Designing an antibody against GlpE

The target is the bacterial thiosulfate sulfurtransferase GlpE: MNNFKRISTTDANELILRQTNLIDIRDQNSFNTRHIDNAINLNDENIESFIKEADKKIPTIVYCYHGHSSQNAAQYLSSMGFTEVYSVDGGFEDWKKSVI

The starting antibody Fv, numbered sequentially along each chain, is: VH: QVQLVQSGGEVKKPGASVKVSCKASGYRLDLLNISWVRQAPGQGLEWMGWINLYSGVTNYEQKFQGRVTMTTDTSTGTAYMELRSLTSDDTAVYYCARRRLITFGSSWNFVMDVWGQGTTVTVSS VL: DIQLTQSPDSLAVSLGERATINCKSSQSLLNSDSGKNYLAWYQQKPGQPPKLLIYWASTRASGVPDRFSGSGSGTDFTLTISSLQAEDVAVYYCQQDYGLSITFGGGTKVDIK

In silico complex, binder last:
Amino acid sequence: MNNFKRISTTDANELILRQTNLIDIRDQNSFNTRHIDNAINLNDENIESFIKEADKKIPTIVYCYHGHSSQNAAQYLSSMGFTEVYSVDGGFEDWKKSVI
Amino acid sequence: QVQLVQSGGEVKKPGASVKVSCKASGYRLDLLNISWVRQAPGQGLEWMGWINLYSGVTNYEQKFQGRVTMTTDTSTGTAYMELRSLTSDDTAVYYCARRRLITFGSSWNFVMDVWGQGTTVTVSS
Amino acid sequence: DIQLTQSPDSLAVSLGERATINCKSSQSLLNSDSGKNYLAWYQQKPGQPPKLLIYWASTRASGVPDRFSGSGSGTDFTLTISSLQAEDVAVYYCQQDYGLSITFGGGTKVDIK
């Protein structure tokens, strides 16, 4: 059974108009250089705190560079009880072209 | 260190069910993901699904969907796998294994780095 | 589903000689975000559970001897035992965790010649 959904950058732009967990799993330097507004940079150091503290009932949107690692991260977060999880196809590299 | 200890072997008749336990012990169990993998005599490894001990969320391989139920008891750190409507084709050793997230930069991957000792289930008339 | 095909099914190798095991994936296991291949190798000795040897196609797990090495990328992968020891008699499995479900290769039995 698929525990997460893949979405386009167009769909992602619409979803982030709602209250969401917006998750960037790129490296810290890439995140600090530029990221989607309101994204949290999720990594080894903060993942446990995020899982314990986050609202798991609102949409969770995960992106990486090109939309591949974000699928594994989305599966992981779904396994932790996040009920509505998305991975963004094309990642930040595509999304940055159409940011609202 | 995480250790996985499984329940003892069982002999079942066709049509019965079997429930195998996998008790996790050791360091930090609240984020533990357990895979179930079986191996028929003389055959390879077959993944059946996983369950998260923290959340109880499951993911079943399509072949087993409808026949398998995985559950947890978080108070004891135990995962369970129940397989129903057994046939002789279900004769196998059933393993539980930790499916651990490994990360490096933007790499998010899983490995099965700790395995239980296996539980032999024999289905015979 | 991603299918993994191992070859050969079995091989016999003299002590101290090289053993080579191949695994072919029905689709690429290379993750372009990370540059890693999501392929692992396991060793299963008689009567024992599998033991993780290699992950990310070429990274040795902790405690695994240097004679075990993994290579390859995309769809074609190799496990090499550079100098076979008696304790290396086992069945070796490749495994992917890139797709929605976990799959294993069919296994390769390694014996002493």

All structures and binding effects here are predicted, not measured, and may be mistaken.

Q: In the starting design, our first reference, heavy Asp30 forms a salt bridge with target Lys52 and lies near target Glu48. Heavy Leu101 rests on target Tyr76, and light Ser32 hydrogen-bonds to target His68. Would changing heavy aspartate 30 to lysine, heavy leucine 101 to phenylalanine and light serine 32 to alanine be expected to raise or lower binding?

A: Lower it, most likely. Phe101 keeps the Tyr76 contact, but Lys30 finds no lasting partner and Ala32 only grazes the target. The lost polar contacts may matter, though no single mutation can be blamed.

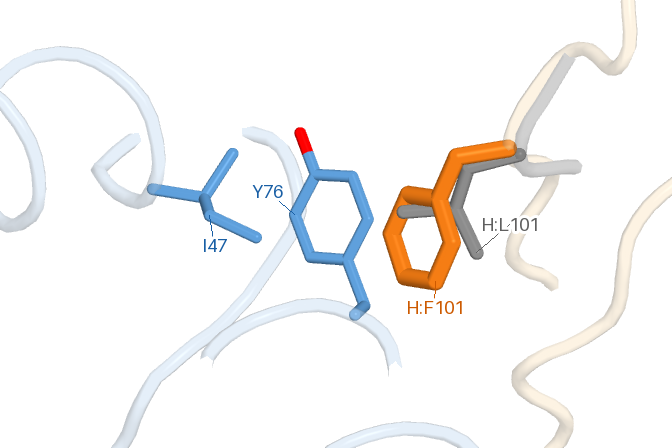
Heavy leucine 101 to phenylalanine near target Ile47 and Tyr76, with the old side chain gray, the new orange and target residues blue. In every panel, a dashed line is a polar contact in that particular model; some don't hold up in repeat predictions, and the text doesn't count them.

Q: Heavy Ser55 hydrogen-bonds to the backbone of target Ser79 and touches Met80. Were the binder to carry heavy serine 55 to threonine, aspartate 30 to glutamate and leucine 101 to proline, how would it fare?

A: Likely better, and this becomes the reference. Thr55 and Pro101 preserve their predecessors' contacts, while Glu30 merely brushes target Met80, so the salt bridge appears dispensable. Heavy Leu31 and Phe104 gain backbone hydrogen bonds to target Tyr76 and Asp44, respectively. Proline may brace its loop, but the credit cannot be divided.

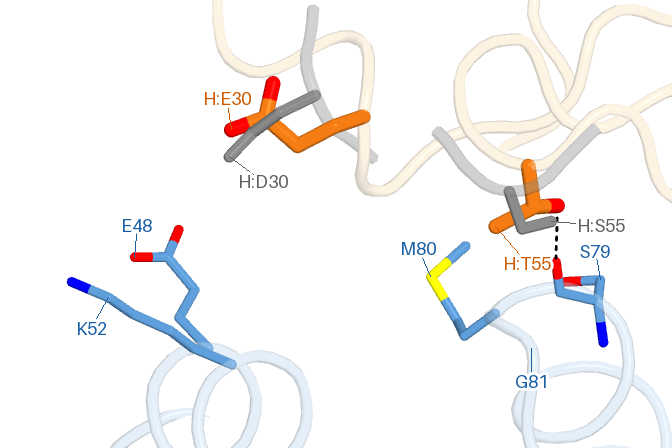
Heavy serine 55 to threonine and aspartate 30 to glutamate, with target Glu48, Lys52, Ser79, Met80 and Gly81.

Q: Heavy Phe104 lies against target Asn43, Asp44, Ile47 and Tyr76, and light Leu100 against target Phe4, Gln71, Asn72 and Gln75. Light Ser32 now only skims target His66 and His68. Do heavy phenylalanine 104 to leucine, light serine 32 to alanine and light leucine 100 to proline make a better or a worse binder?

A: A far worse one, by prediction. Leu104 retains the Asp44 hydrogen bond but packs only against Ile47, Ala32 remains peripheral, and Pro100 loses its hold. Shrinking two packing surfaces together is a plausible cause.

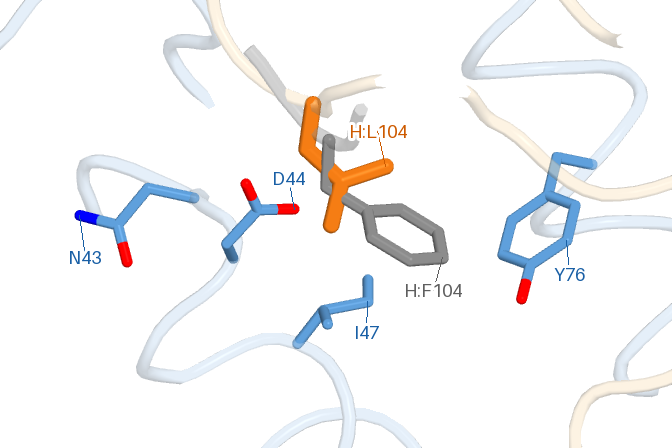
Heavy phenylalanine 104 to leucine, with target Asn43, Asp44, Ile47 and Tyr76.

Q: Would heavy phenylalanine 104 to serine alone, replacing that same ring beside target Ile47 and Tyr76, be expected to raise or lower binding?

A: Lower it, most likely. Ser104 hardly reaches target Asp44, and a new hydrogen bond to that residue from heavy Thr103 does not compensate. A small polar side chain probably cannot cover this partly hydrophobic patch.

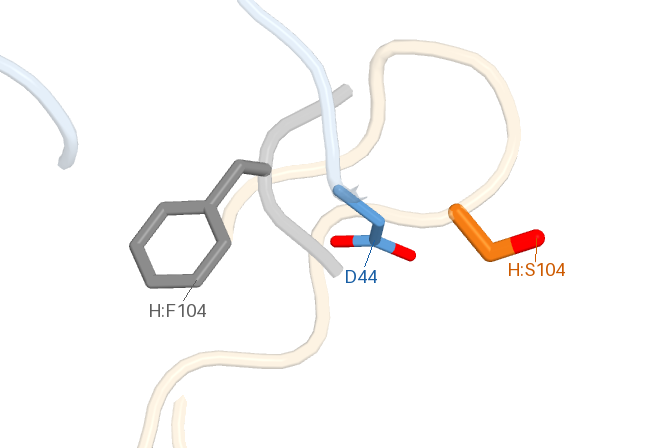
Heavy phenylalanine 104 to serine near target Asp44, with the old binder laid onto the new pose.

Q: Heavy Trp108 nestles among target Ile25, Leu42, Asn72, Ala73 and Tyr76. The heavy Ser106 backbone and light Asn31 both hydrogen-bond to target Ser69. How would the binder fare with heavy serine 106 to aspartate, heavy tryptophan 108 to glutamate and light asparagine 31 to tyrosine?

A: Likely far worse than the reference. No reliable pose emerges, so the new contacts are unknown. Putting a charge into the tryptophan's largely nonpolar pocket is a natural suspect, though it is not tested alone.

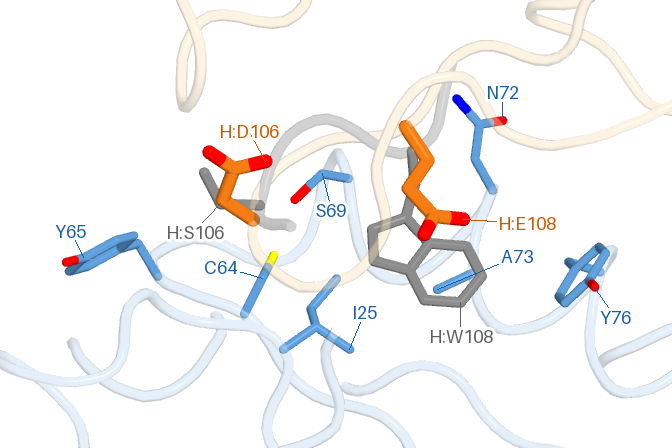
Heavy tryptophan 108 to glutamate and serine 106 to aspartate, with target Ile25, Tyr65, Ser69, Ala73 and Tyr76 among the surrounding residues.

Q: Light Asp33 sits in the target loop running from Cys64 to Ser69, hydrogen-bonding to its backbone. Heavy Asn52 touches target Ser79, and light Leu100 still covers the target's Phe4 patch. Do heavy asparagine 52 to proline, light aspartate 33 to glycine and light leucine 100 to isoleucine give a better or a worse binder?

A: A much worse one is predicted, with no trustworthy placement on the target. Glycine lacks the carboxylate that likely accepts hydrogen bonds from the loop's amides, although proline could also distort heavy CDR2.

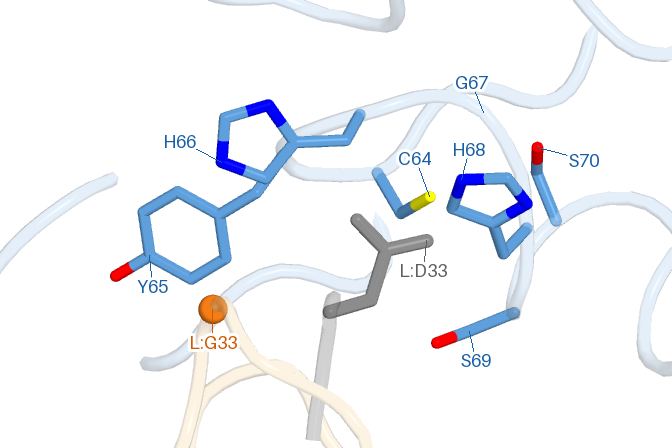
Light aspartate 33 to glycine beside the target stretch from Cys64 to Ser70.

Q: Heavy Asn59 touches and hydrogen-bonds to target Met1. Would heavy asparagine 59 to valine, heavy phenylalanine 104 to leucine and light aspartate 33 to phenylalanine be expected to raise or lower binding?

A: Lower it sharply, most likely, and again the pose is uncertain. Both replacements of light Asp33 accompany large losses, suggesting that the loop needs a compact hydrogen-bond acceptor. The accompanying mutations leave this an inference.

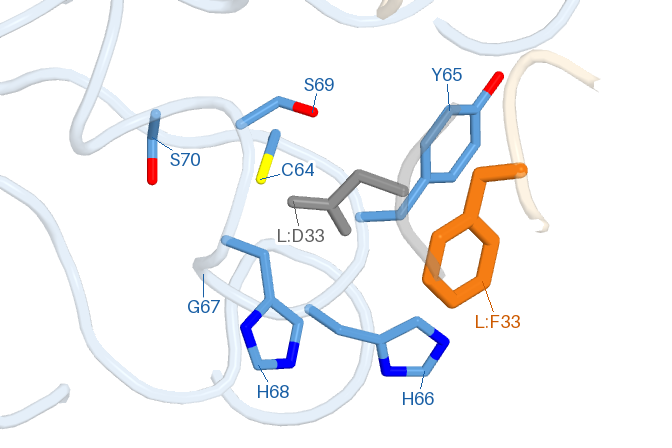
Light aspartate 33 to phenylalanine beside the target stretch from Cys64 to Ser70.

Q: Heavy Leu31 bonds through its backbone to target Tyr76, and heavy Gly105 grazes target Ile25. Were the binder to carry heavy leucine 31 to phenylalanine, phenylalanine 104 to leucine and glycine 105 to threonine, how would it fare?

A: Likely on par with the reference, which stays. Phe31 spreads over target Glu48, Ile51, Lys52 and Met80. Leu104 holds target Asp44 and Ile47, while Thr105 just brushes Asp44. Either leucine is adequate at 104, or the added packing at 31 offsets its cost.

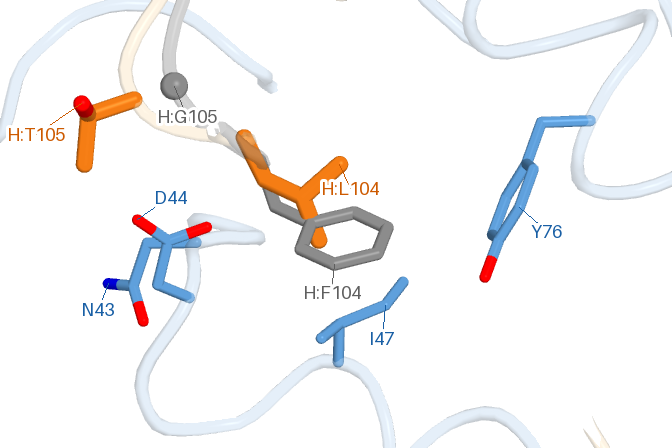
Heavy phenylalanine 104 to leucine and glycine 105 to threonine, with target Asn43, Asp44, Ile47 and Tyr76.

Q: Does light serine 32 to alanine by itself, at the fringe of target His66 and His68, make a better or a worse binder?

A: Neither; predicted binding stays comparable, and serine is kept. Alanine skims the same histidines, so the hydroxyl seems to add little. With leucine at heavy 104 also tolerated once, suspicion in the third trial shifts toward proline at light 100.

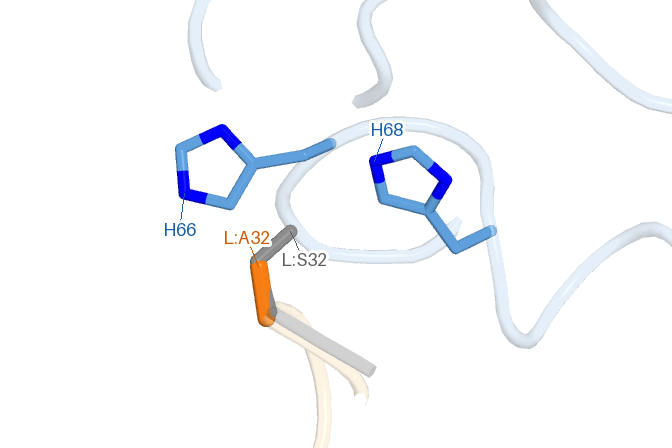
Light serine 32 to alanine, with target His66 and His68.

Q: Heavy Val57 rests on target Ser79, while heavy Ser106 and Ser107 both make backbone hydrogen bonds to target Ser69. Would heavy valine 57 to proline, serine 106 to threonine and serine 107 to glycine be expected to raise or lower binding?

A: Lower it greatly, most likely. Pro57 adds contact with target Asn2, and Thr106 keeps its bond while reaching target Arg26, Asp27 and Tyr65. Gly107, however, loses its bond. Altered loop shapes may outweigh the extra contacts.

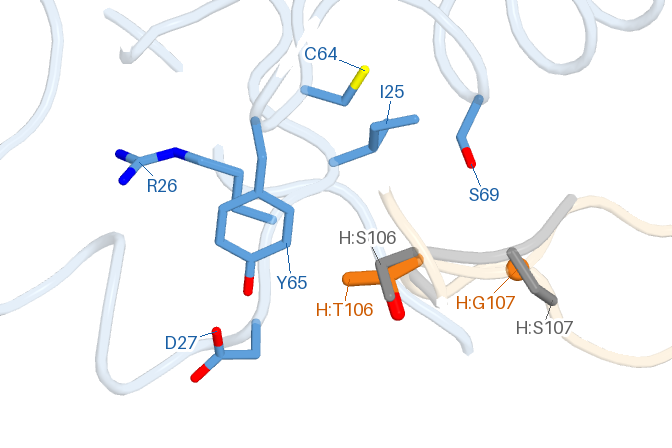
Heavy serine 106 to threonine and serine 107 to glycine, with target Ile25, Arg26, Asp27, Cys64, Tyr65 and Ser69.

Q: How would the binder fare with light asparagine 31 to serine, changing a side chain that hydrogen-bonds to target Ser69?

A: Likely on par with the reference, so asparagine remains. Ser31 bonds to target His68 instead. One small polar group can apparently stand in for another here.

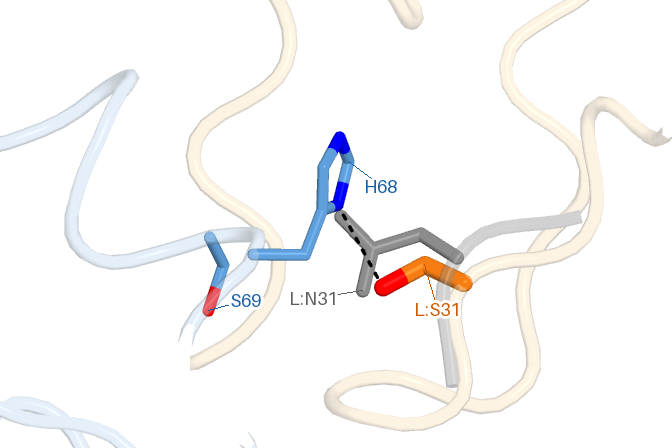
Light asparagine 31 to serine, with target His68 and Ser69.

Q: Light Ser34 makes only glancing contact with target Ser69. Does light serine 34 to lysine give a better or a worse binder?

A: A far worse one, according to the prediction. Lys34 reaches target Tyr65, but heavy Phe104 loses its packing against target Asp44, Ile47 and Tyr76. The long, charged side chain may shift the whole antibody on the target.

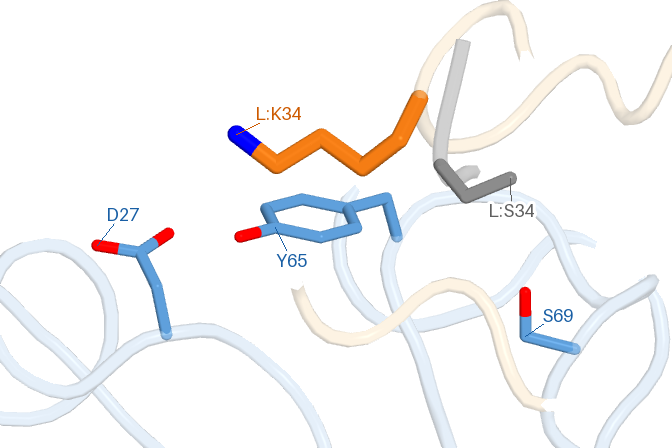
Light serine 34 to lysine, with target Asp27, Tyr65 and Ser69.

Q: Heavy Asn109, next to Trp108, scarcely meets target Asn72. Would heavy asparagine 109 to glycine be expected to raise or lower binding?

A: Raise it, most likely, and this becomes the reference. Gly109 is just as peripheral, but heavy Ser106 gains a backbone-to-backbone hydrogen bond with target Ile25 and packs against Tyr65. Light Asp33 adds a bond to the backbone of target Gly67. Glycine's flexibility may let heavy CDR3 settle more comfortably.

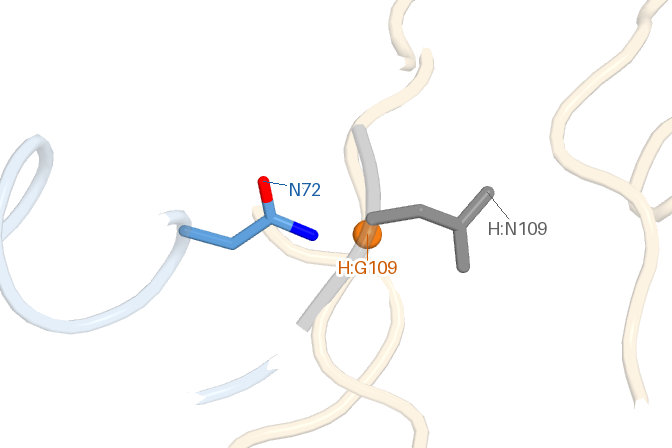
Heavy asparagine 109 to glycine, with target Asn72.

Q: Light Asp97 has no persistent contact with the target. Were the binder to carry light aspartate 97 to asparagine, how would it fare?

A: Likely worse than the reference. Asn97 only grazes target Asn72. Some contacts appear elsewhere, but heavy Leu31 and Phe104 lose their backbone bonds to target Tyr76 and Asp44. The effect seems indirect, perhaps through a changed charge balance within the antibody.

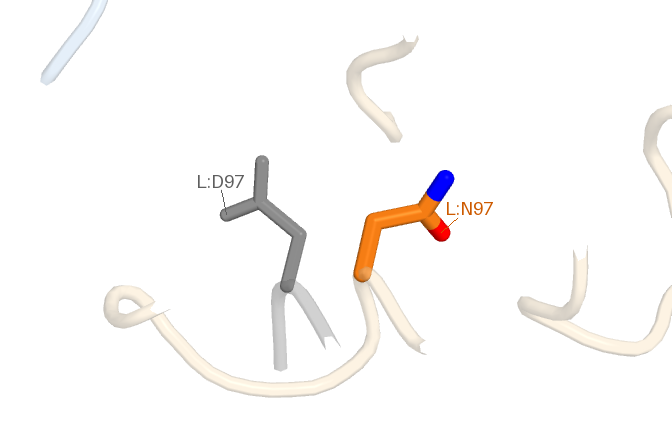
Light aspartate 97 to asparagine, with no target residue close enough to be drawn.

Q: Like light Asp97, heavy Arg100 has no lasting target partner, while light Tyr38 brushes target Ser69 and Asn72. Do heavy arginine 100 to asparagine, light tyrosine 38 to aspartate and light aspartate 97 to asparagine make a better or a worse binder?

A: A better one is predicted, and all three are kept. Asn100 stays clear of the target, while Asp38 and Asn97 only skim its His68 and Asn72. Heavy Phe104 gains a backbone-to-backbone bond with target Asp44, and light Tyr98 a backbone bond to target His68, though the previous reference's new Ser106 and Asp33 contacts disappear. Since Asn97 alone fared worse, its companions evidently matter, perhaps by rebalancing internal charges.

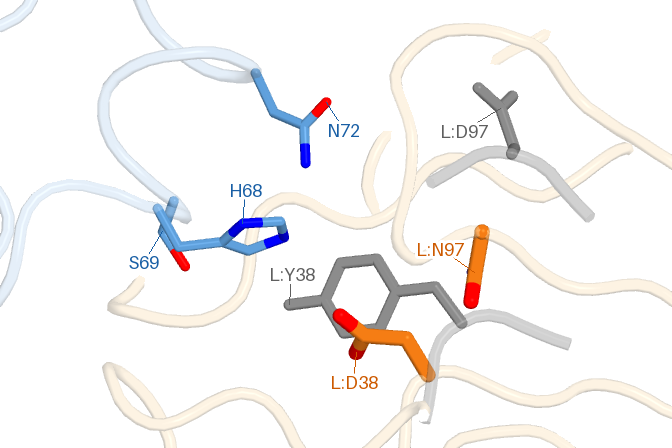
Light tyrosine 38 to aspartate and aspartate 97 to asparagine, with target His68, Ser69 and Asn72.

That design is the best overall, predicted to bind far better than the start, with a confidently modelled interface. It carries heavy Glu30, Thr55, Asn100, Pro101 and Gly109, plus light Asp38 and Asn97.

Its sequence is: VH: QVQLVQSGGEVKKPGASVKVSCKASGYRLELLNISWVRQAPGQGLEWMGWINLYTGVTNYEQKFQGRVTMTTDTSTGTAYMELRSLTSDDTAVYYCARRNPITFGSSWGFVMDVWGQGTTVTVSS VL: DIQLTQSPDSLAVSLGERATINCKSSQSLLNSDSGKNDLAWYQQKPGQPPKLLIYWASTRASGVPDRFSGSGSGTDFTLTISSLQAEDVAVYYCQQNYGLSITFGGGTKVDIK

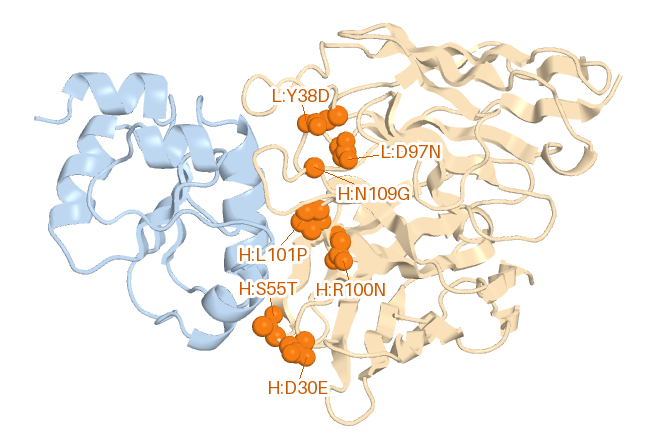
The final complex, with the target pale blue, the binder pale orange and side chains that differ from the start as orange spheres.

What does GlpE want from a binder? The predictions favor a large aromatic at heavy 108, filling the pocket of target Ile25, Leu42, Ala73 and Tyr76, and a bulky hydrophobe, preferably phenylalanine, at heavy 104 against target Ile47. They favor aspartate at light 33 for the backbone of target Tyr65 to Ser69, with a small polar residue at light 31. Light Leu100 covers target Phe4, heavy Thr55 bonds to target Ser79, and heavy Arg28 and Arg99 meet target Glu48 and Gln75. Residues with little contact matter too: glycine is favored at heavy 109, and asparagine at light 97 only alongside its companion mutations.

The predictions argue against serine at heavy 104 and lysine at light 34. Less certainly, because these come in groups, they argue against a charge at heavy 108, replacing light Asp33, proline at light 100 and reshaping heavy 106 and 107.